Biochemist: A tryptophan sits at the end of a loop in this target, between an aspartate and a short hydrophobic strand. The protein is a cyclic-phosphate processing Receiver domain-containing protein from Flavobacteriales, and the binder is a nanobody.

The target sequence: MKKTPPSYLFLDDLRIPSEAYSYPFNPIFLEKDWIIVCSYSEFVEWITQNGLPDCVSFDHDLSDVESLQEKTGFDCANWLVEYCMDNRLDCPAFYCHSMNPVGKSKILGLLMQFKSFQKSQ

The starting nanobody: QVQLQESGGGLVQAGGSLRLSCAASGRTDVIQAMGWFRQAPGKEREFVATVRWSSGSTVYADFVKGRFTLSRDNAKNMVYLQMNSLKPEDTAVYYCGASNAISKLKKVEMFQYWGQGTQVTVSS

A model of the two together, with the target as the first chain:
Amino acid sequence: MKKTPPSYLFLDDLRIPSEAYSYPFNPIFLEKDWIIVCSYSEFVEWITQNGLPDCVSFDHDLSDVESLQEKTGFDCANWLVEYCMDNRLDCPAFYCHSMNPVGKSKILGLLMQFKSFQKSQ
Amino acid sequence: QVQLQESGGGLVQAGGSLRLSCAASGRTDVIQAMGWFRQAPGKEREFVATVRWSSGSTVYADFVKGRFTLSRDNAKNMVYLQMNSLKPEDTAVYYCGASNAISKLKKVEMFQYWGQGTQVTVSS
């Protein structure tokens, strides 16, 4: 039987979790050891190599100039939903620490709807 | 909670060599990269070399090229900095750092865990 510590994935291209704590976020960003991914590509790669994290916190605006693709935290959340469906996995716990209110609404809306869908099954 | 312990610093004459070691313990499963930074008196901590934990790929500061080699031992959770052809301007406290991030590893701000530092002094 595999036993691994809970994993917490933090998606942000500029900030670390302690910088997200101050507003409008909660103390979990200081309480847990978050793994930091800075782009859509890193988000996908980490989960593909390591499996679904127990918790994800999303930023929306990602400045990944190296990939020449402008992917956002919403794209990461959308990929995560597809990954969960394809692998028959429950949606992880989630937060959104984005200061972009439109992006935050899109991410939380998607994930809450997905989680609600899974519970109705 | 990741703990880092450096060793291998000391006094050496210009042109000499030192090998720094750093051992990681605790929640090592969260570490994505480790490396070395240095801080001379009155200056900010600056990037020296970093290795990604999973791939083993390394990056070096421009001033280091050709003189220092960073390596890792996965089984021991160790990184090593082999420092050759040392110059008086290499004198600094050398800090081992560990990061939970997989990129942007030249930036001090991306490192969450630090050792206490080891003094390297290069006399002329």

How should I read what follows?

Structural biologist: All the structures and outcomes are model predictions, and none comes from an experiment. Numbering runs sequentially along each chain, with no antibody scheme. Each round mutates the reference, the best design so far, and is compared with it.

Biochemist: The first round is Q32H, in the binder's CDR1. Does it leave predicted binding unchanged?

Structural biologist: No, predicted binding goes down. Q32 rests against the target's I35, on that strand, and with histidine the model cannot place the binder reliably. A rigid ring may fit less readily than a flexible amide.

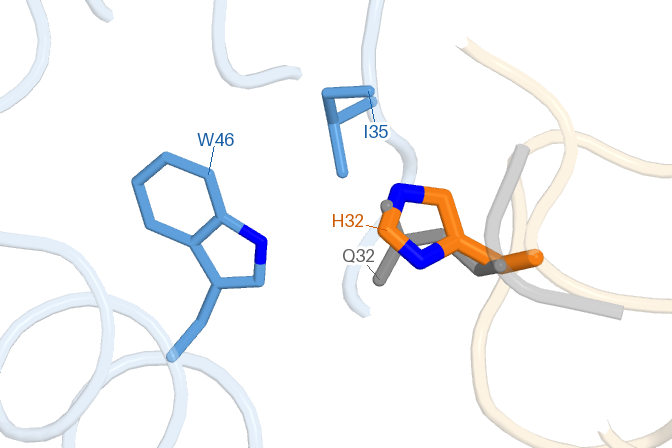
Q32H near the target's I35 and W46, with the old side chain gray, the new one orange and target residues blue. Each close-up shows one of several predicted models, with close polar atoms joined by dashes; the description keeps to bonds found in a majority of the models.

Biochemist: What is the prediction for complex formation with N100Q, in CDR3?

Structural biologist: It is disfavoured. N100 touches the target's W34 and hydrogen-bonds to its backbone, while its own backbone pairs with the target's I36. Glutamine leaves the pose uncertain, perhaps because the extra methylene pushes the amide out of register.

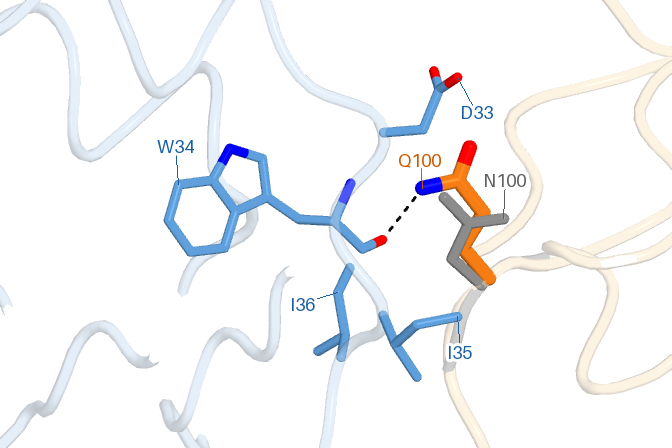
N100Q with the target's D33, W34, I35 and I36.

Biochemist: Is the Q32V variant predicted to be worse at binding than the reference?

Structural biologist: Yes, it is modelled as worse. Valine might seem a natural partner for the target's I35, yet no dependable pose emerges. It may lack glutamine's reach or miss its polar tip.

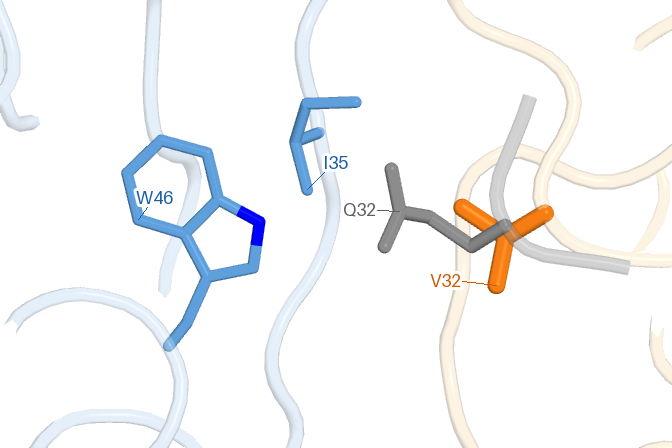
Q32V beside the target's I35 and W46.

Biochemist: Is K104R, in CDR3, expected to bind less well?

Structural biologist: No, comparable binding is predicted. K104 lies against the target's D13 and C38. Arginine keeps the C38 contact and hydrogen-bonds to the D13 backbone. Both side chains are long and positive, which plausibly suits this acidic spot. The reference keeps lysine.

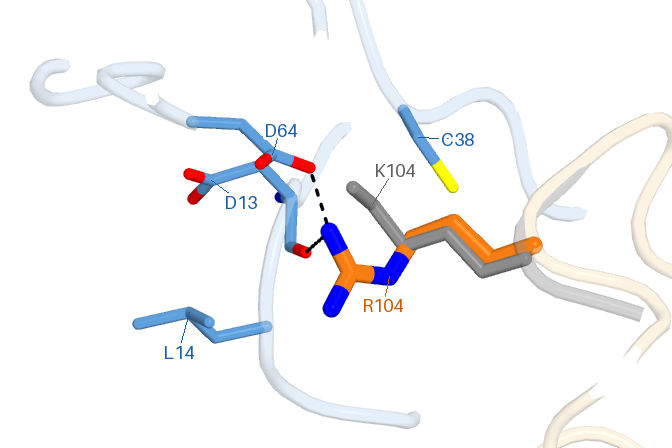
K104R among the target's D13, L14, C38 and D64.

Biochemist: Is K104D predicted to bind more strongly?

Structural biologist: No, it is modelled to bind far more weakly, with no trustworthy pose. Aspartate shortens the side chain that reached the target's C38 and would bring negative charge toward D13. Either could contribute.

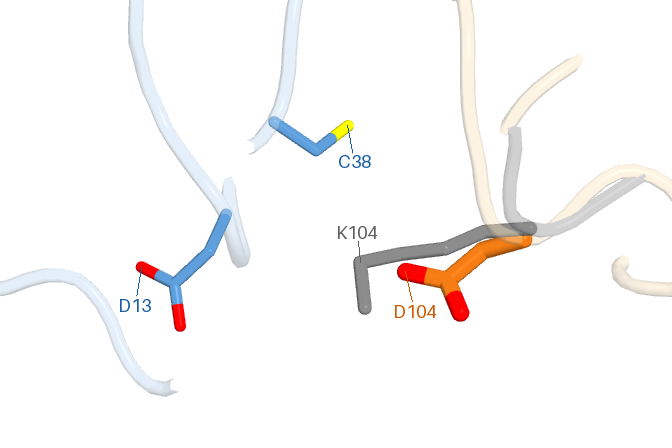
K104D laid onto the earlier design's pose, with the target's D13 and C38.

Biochemist: Do K104G and Y113H together, both in CDR3, leave predicted affinity intact?

Structural biologist: No, computed affinity drops sharply and the placement becomes unreliable. Glycine removes the side chain lying on the target's D13 and C38, and histidine replaces a tyrosine that hydrogen-bonds to the target's D33. The loss cannot be assigned to either alone.

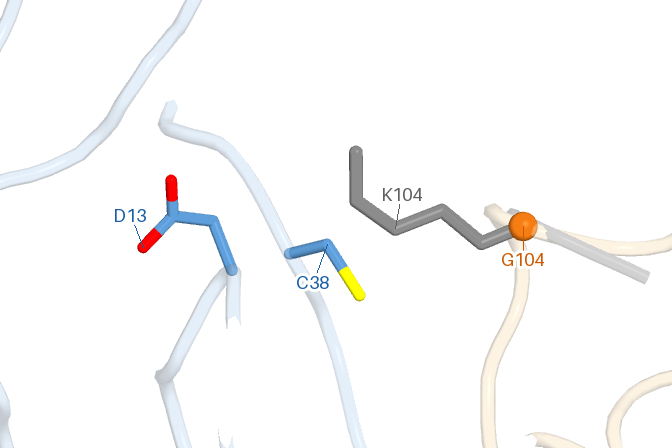
K104G near the target's D13 and C38.

Biochemist: Does R27Y, in CDR1, leave modelled binding unchanged?

Structural biologist: No, binding is expected to fall. R27 leans on the target's P5 and forms a salt bridge with D33, whereas the tyrosine variant has no settled pose. A ring could cover proline, but it cannot supply the charge, which is probably what is missed.

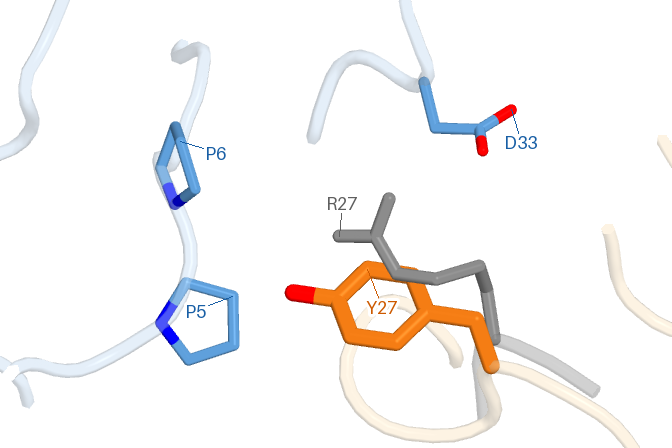
R27Y with the target's P5, P6 and D33.

Biochemist: How is N100R predicted to affect complex formation?

Structural biologist: It is favoured, and this becomes the reference. Arginine keeps asparagine's contacts with the target's W34 and I36, and also lies along D33 and forms a salt bridge with it. The binder's Y113 loses its hydrogen bond to D33, so a charged partner seems to serve that aspartate better than a neutral one.

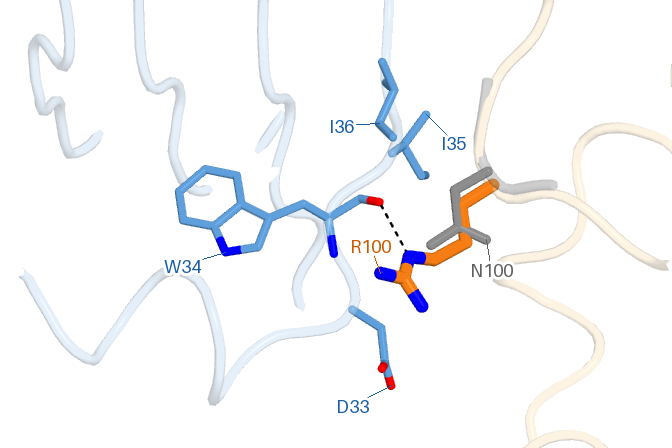
N100R alongside the target's D33, W34, I35 and I36.

Biochemist: Is Q32F predicted to be worse at binding than this reference?

Structural biologist: Yes, far worse in the prediction, and the model cannot settle on a pose. In this reference Q32 both touches the target's I35 and hydrogen-bonds to W46. Phenylalanine is bulkier and cannot make that bond. Taken with histidine and valine, it suggests that the position needs a slender side chain with a polar end.

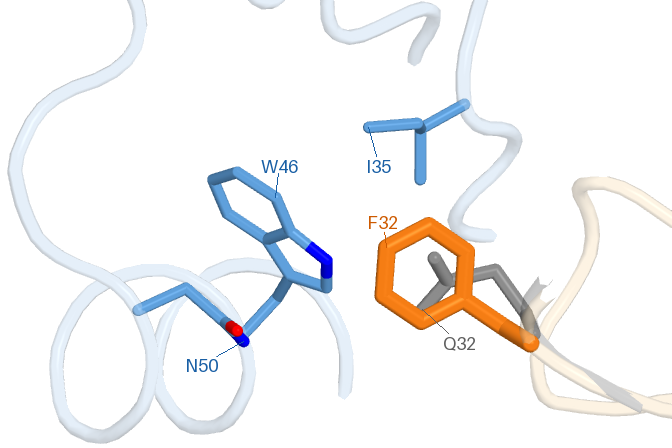
Q32F near the target's I35, W46 and N50.

Biochemist: Is weaker binding expected from R100K?

Structural biologist: Yes, much weaker binding is predicted, with the pose in doubt. R100 engages both the D33 carboxylate and the W34 backbone of the target. Lysine keeps the charge but lacks the flat guanidinium group with its spread of hydrogen-bond donors. Since glutamine also fell short, I infer that precise geometry matters here as well as charge.

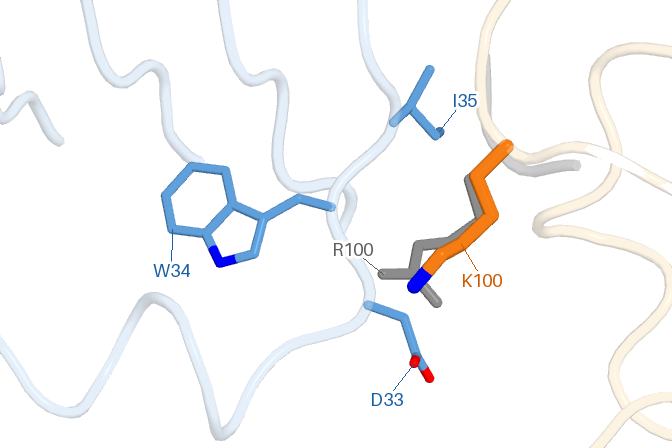
R100K with the target's D33, W34 and I35.

Biochemist: Is the CDR3 pair I102V and S103I predicted to bind more strongly?

Structural biologist: No, it appears far weaker in the prediction and gives no reliable complex. I102 pairs its backbone with the target's I36 and nestles against V37 and E42, while S103 hydrogen-bonds to that helix residue, E42. Valine trims one side chain and isoleucine removes the other's hydroxyl, and this round cannot separate the effects.

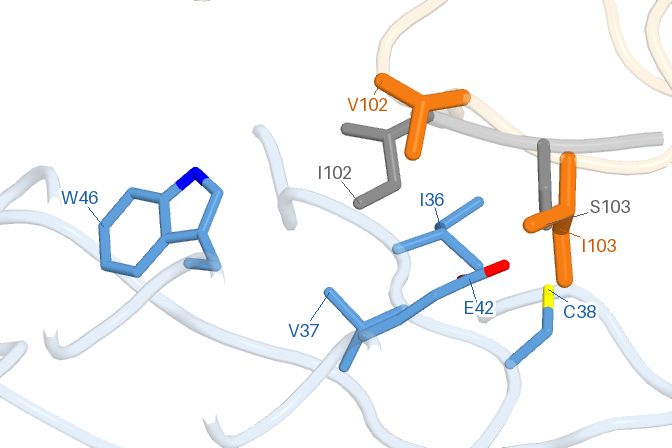
I102V and S103I laid onto the earlier design's pose, with the target's I36, V37, C38, E42 and W46.

Biochemist: Does S103D leave computed affinity intact?

Structural biologist: No, predicted affinity drops. The binder adopts a different pose, in which D103 has no lasting contact with the target. Serine can donate a hydrogen bond to the target's E42, whereas aspartate would likely repel it.

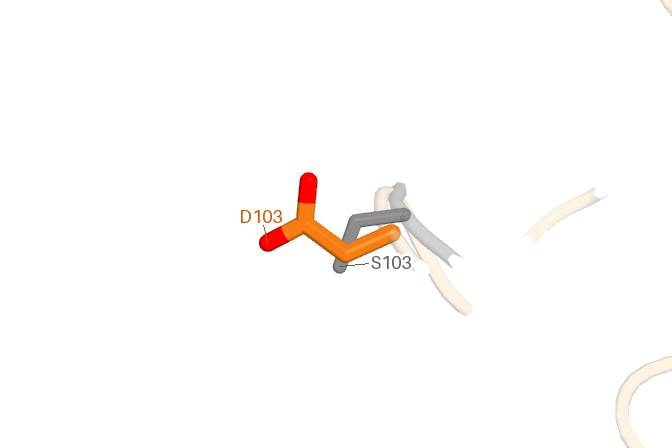
S103D with the old binder laid onto the new pose, and no target residue close enough to draw.

Biochemist: Does Y113N leave predicted binding unchanged?

Structural biologist: Yes, about unchanged in the model. Y113 now only grazes the target's D33, and asparagine makes no consistent contact. The binder's I102 also loses touch with the target's V37, at no evident cost. With R100 present the tyrosine seems dispensable, though it stays in the reference.

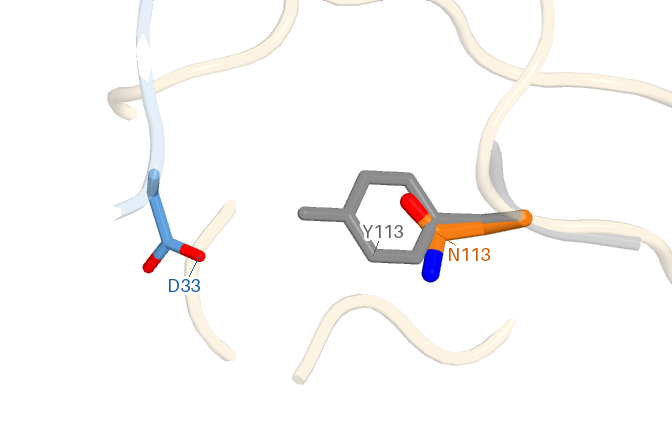
Y113N near the target's D33.

Biochemist: What does the prediction say about complex formation with M110Y, in CDR3?

Structural biologist: It is favoured, and Y110 is carried forward. Methionine touches the target's I16, while tyrosine lies against both I16 and I36. The ring probably covers more of this hydrophobic surface, spanning loop and strand.

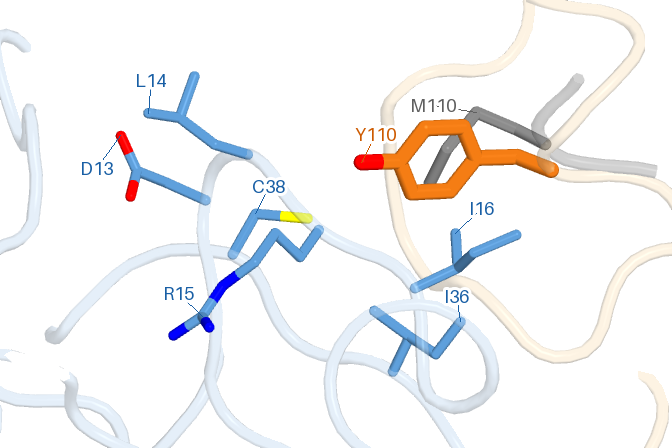
M110Y with the target's D13, L14, R15, I16, I36 and C38.

Biochemist: Is Y110W modelled as worse at binding than the new reference?

Structural biologist: Yes, it is computed to be far worse. Tryptophan keeps the target's I16 and I36 and adds D13, L14 and C38, and the binder's Y113 regains its hydrogen bond to D33. Those contacts do not explain the loss. The larger ring may crowd the site, but that is a guess.

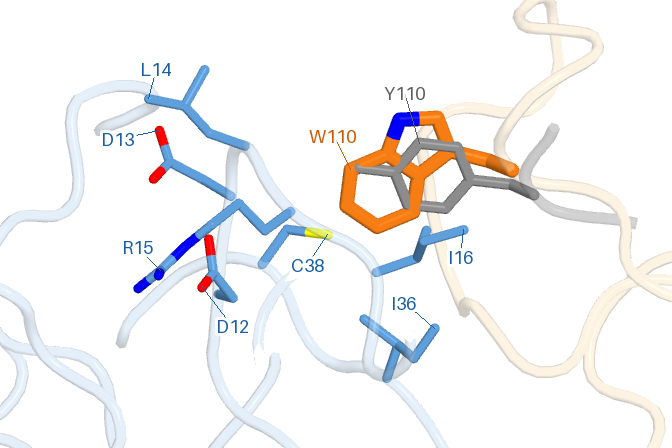
Y110W among the target's D12, D13, L14, R15, I16, I36 and C38.

Biochemist: Is I102V with V108P, both in CDR3, expected to bind less well?

Structural biologist: No, better binding is predicted, and both mutations join the reference. V102 keeps isoleucine's backbone pairing with the target's I36 and its contacts with V37 and E42. Neither valine nor proline at 108 touches the target consistently, so contacts do not account for the gain. Proline might stiffen the loop, but neither mutation can take the credit alone.

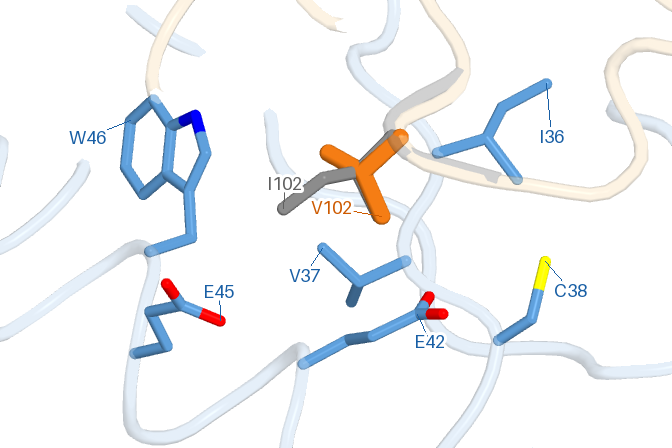
I102V with the target's I36, V37, C38, E42, E45 and W46.

Biochemist: Is S54D, in CDR2, predicted to bind more strongly?

Structural biologist: No, it is computed to bind more weakly. S54 just brushes the target's Q49, while aspartate puts a negative charge close to the target's E45. Repulsion is the likely cause, even at the edge of the interface.

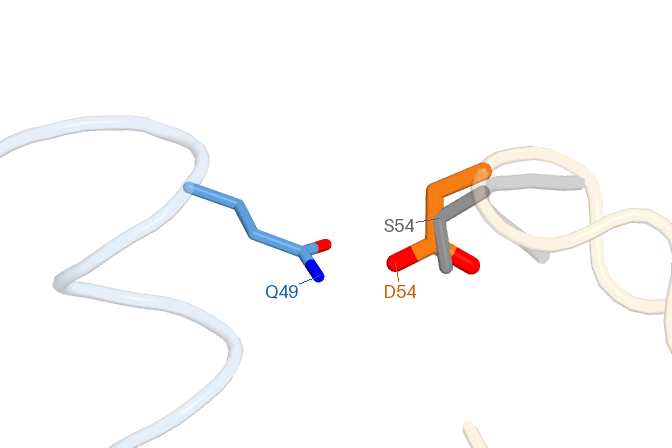
S54D near the target's Q49.

Biochemist: Does S103I on its own leave predicted affinity intact?

Structural biologist: No, modelled affinity falls steeply, and no credible pose remains. Isoleucine replaces the hydroxyl that bonds to the target's E42 with a bulky hydrocarbon. That makes S103I the probable culprit in its earlier pairing with I102V, since the reference now accommodates V102.

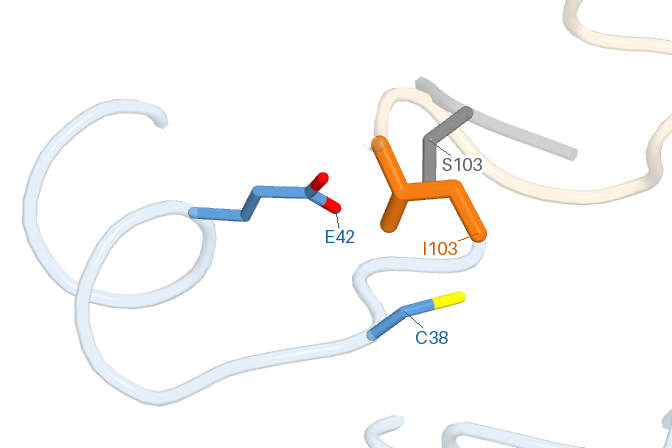
S103I beside the target's C38 and E42.

Biochemist: Which design comes out best overall?

Structural biologist: The one carrying N100R, I102V, V108P and M110Y. It is predicted to bind far better than the starting nanobody, though its interface is modelled with only moderate confidence.

Its sequence: QVQLQESGGGLVQAGGSLRLSCAASGRTDVIQAMGWFRQAPGKEREFVATVRWSSGSTVYADFVKGRFTLSRDNAKNMVYLQMNSLKPEDTAVYYCGASRAVSKLKKPEYFQYWGQGTQVTVSS

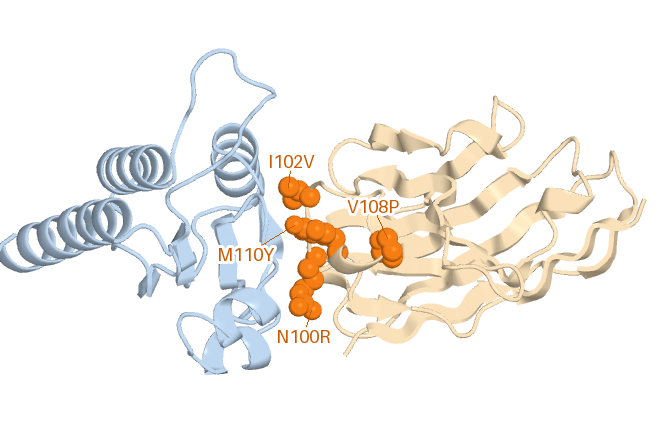
The whole final complex, with the target pale blue, the binder pale orange and the side chains that differ from the start as orange spheres.

Biochemist: So what does this target want from a binder?

Structural biologist: The predictions favour a CDR3 that runs along the target's strand, with the binder's R100 and V102 pairing their backbones with I36 and A101 resting against it. The target's D33 is best met by arginines at binder positions 27 and 100, the latter also engaging W34. Glutamine is preferred at 32, between the target's I35 and W46.

Further along CDR3, they favour a branched hydrophobic residue at 102, a small hydrogen-bond donor at 103 for the target's E42, and a long positive side chain at 104 for D13 and C38. Tyrosine suits 110, covering the target's I16 and I36 and, in the final model, hydrogen-bonding to the L14 backbone. Proline at 108 is supported only in combination with V102, and 113 appears forgiving once R100 is present.

They disfavour aspartate at 54, 103 and 104, all near acidic target residues, along with rings or valine at 32, tyrosine at 27 and isoleucine at 103. Close relatives can also cost predicted binding, so avoid glutamine or lysine at 100 and tryptophan at 110.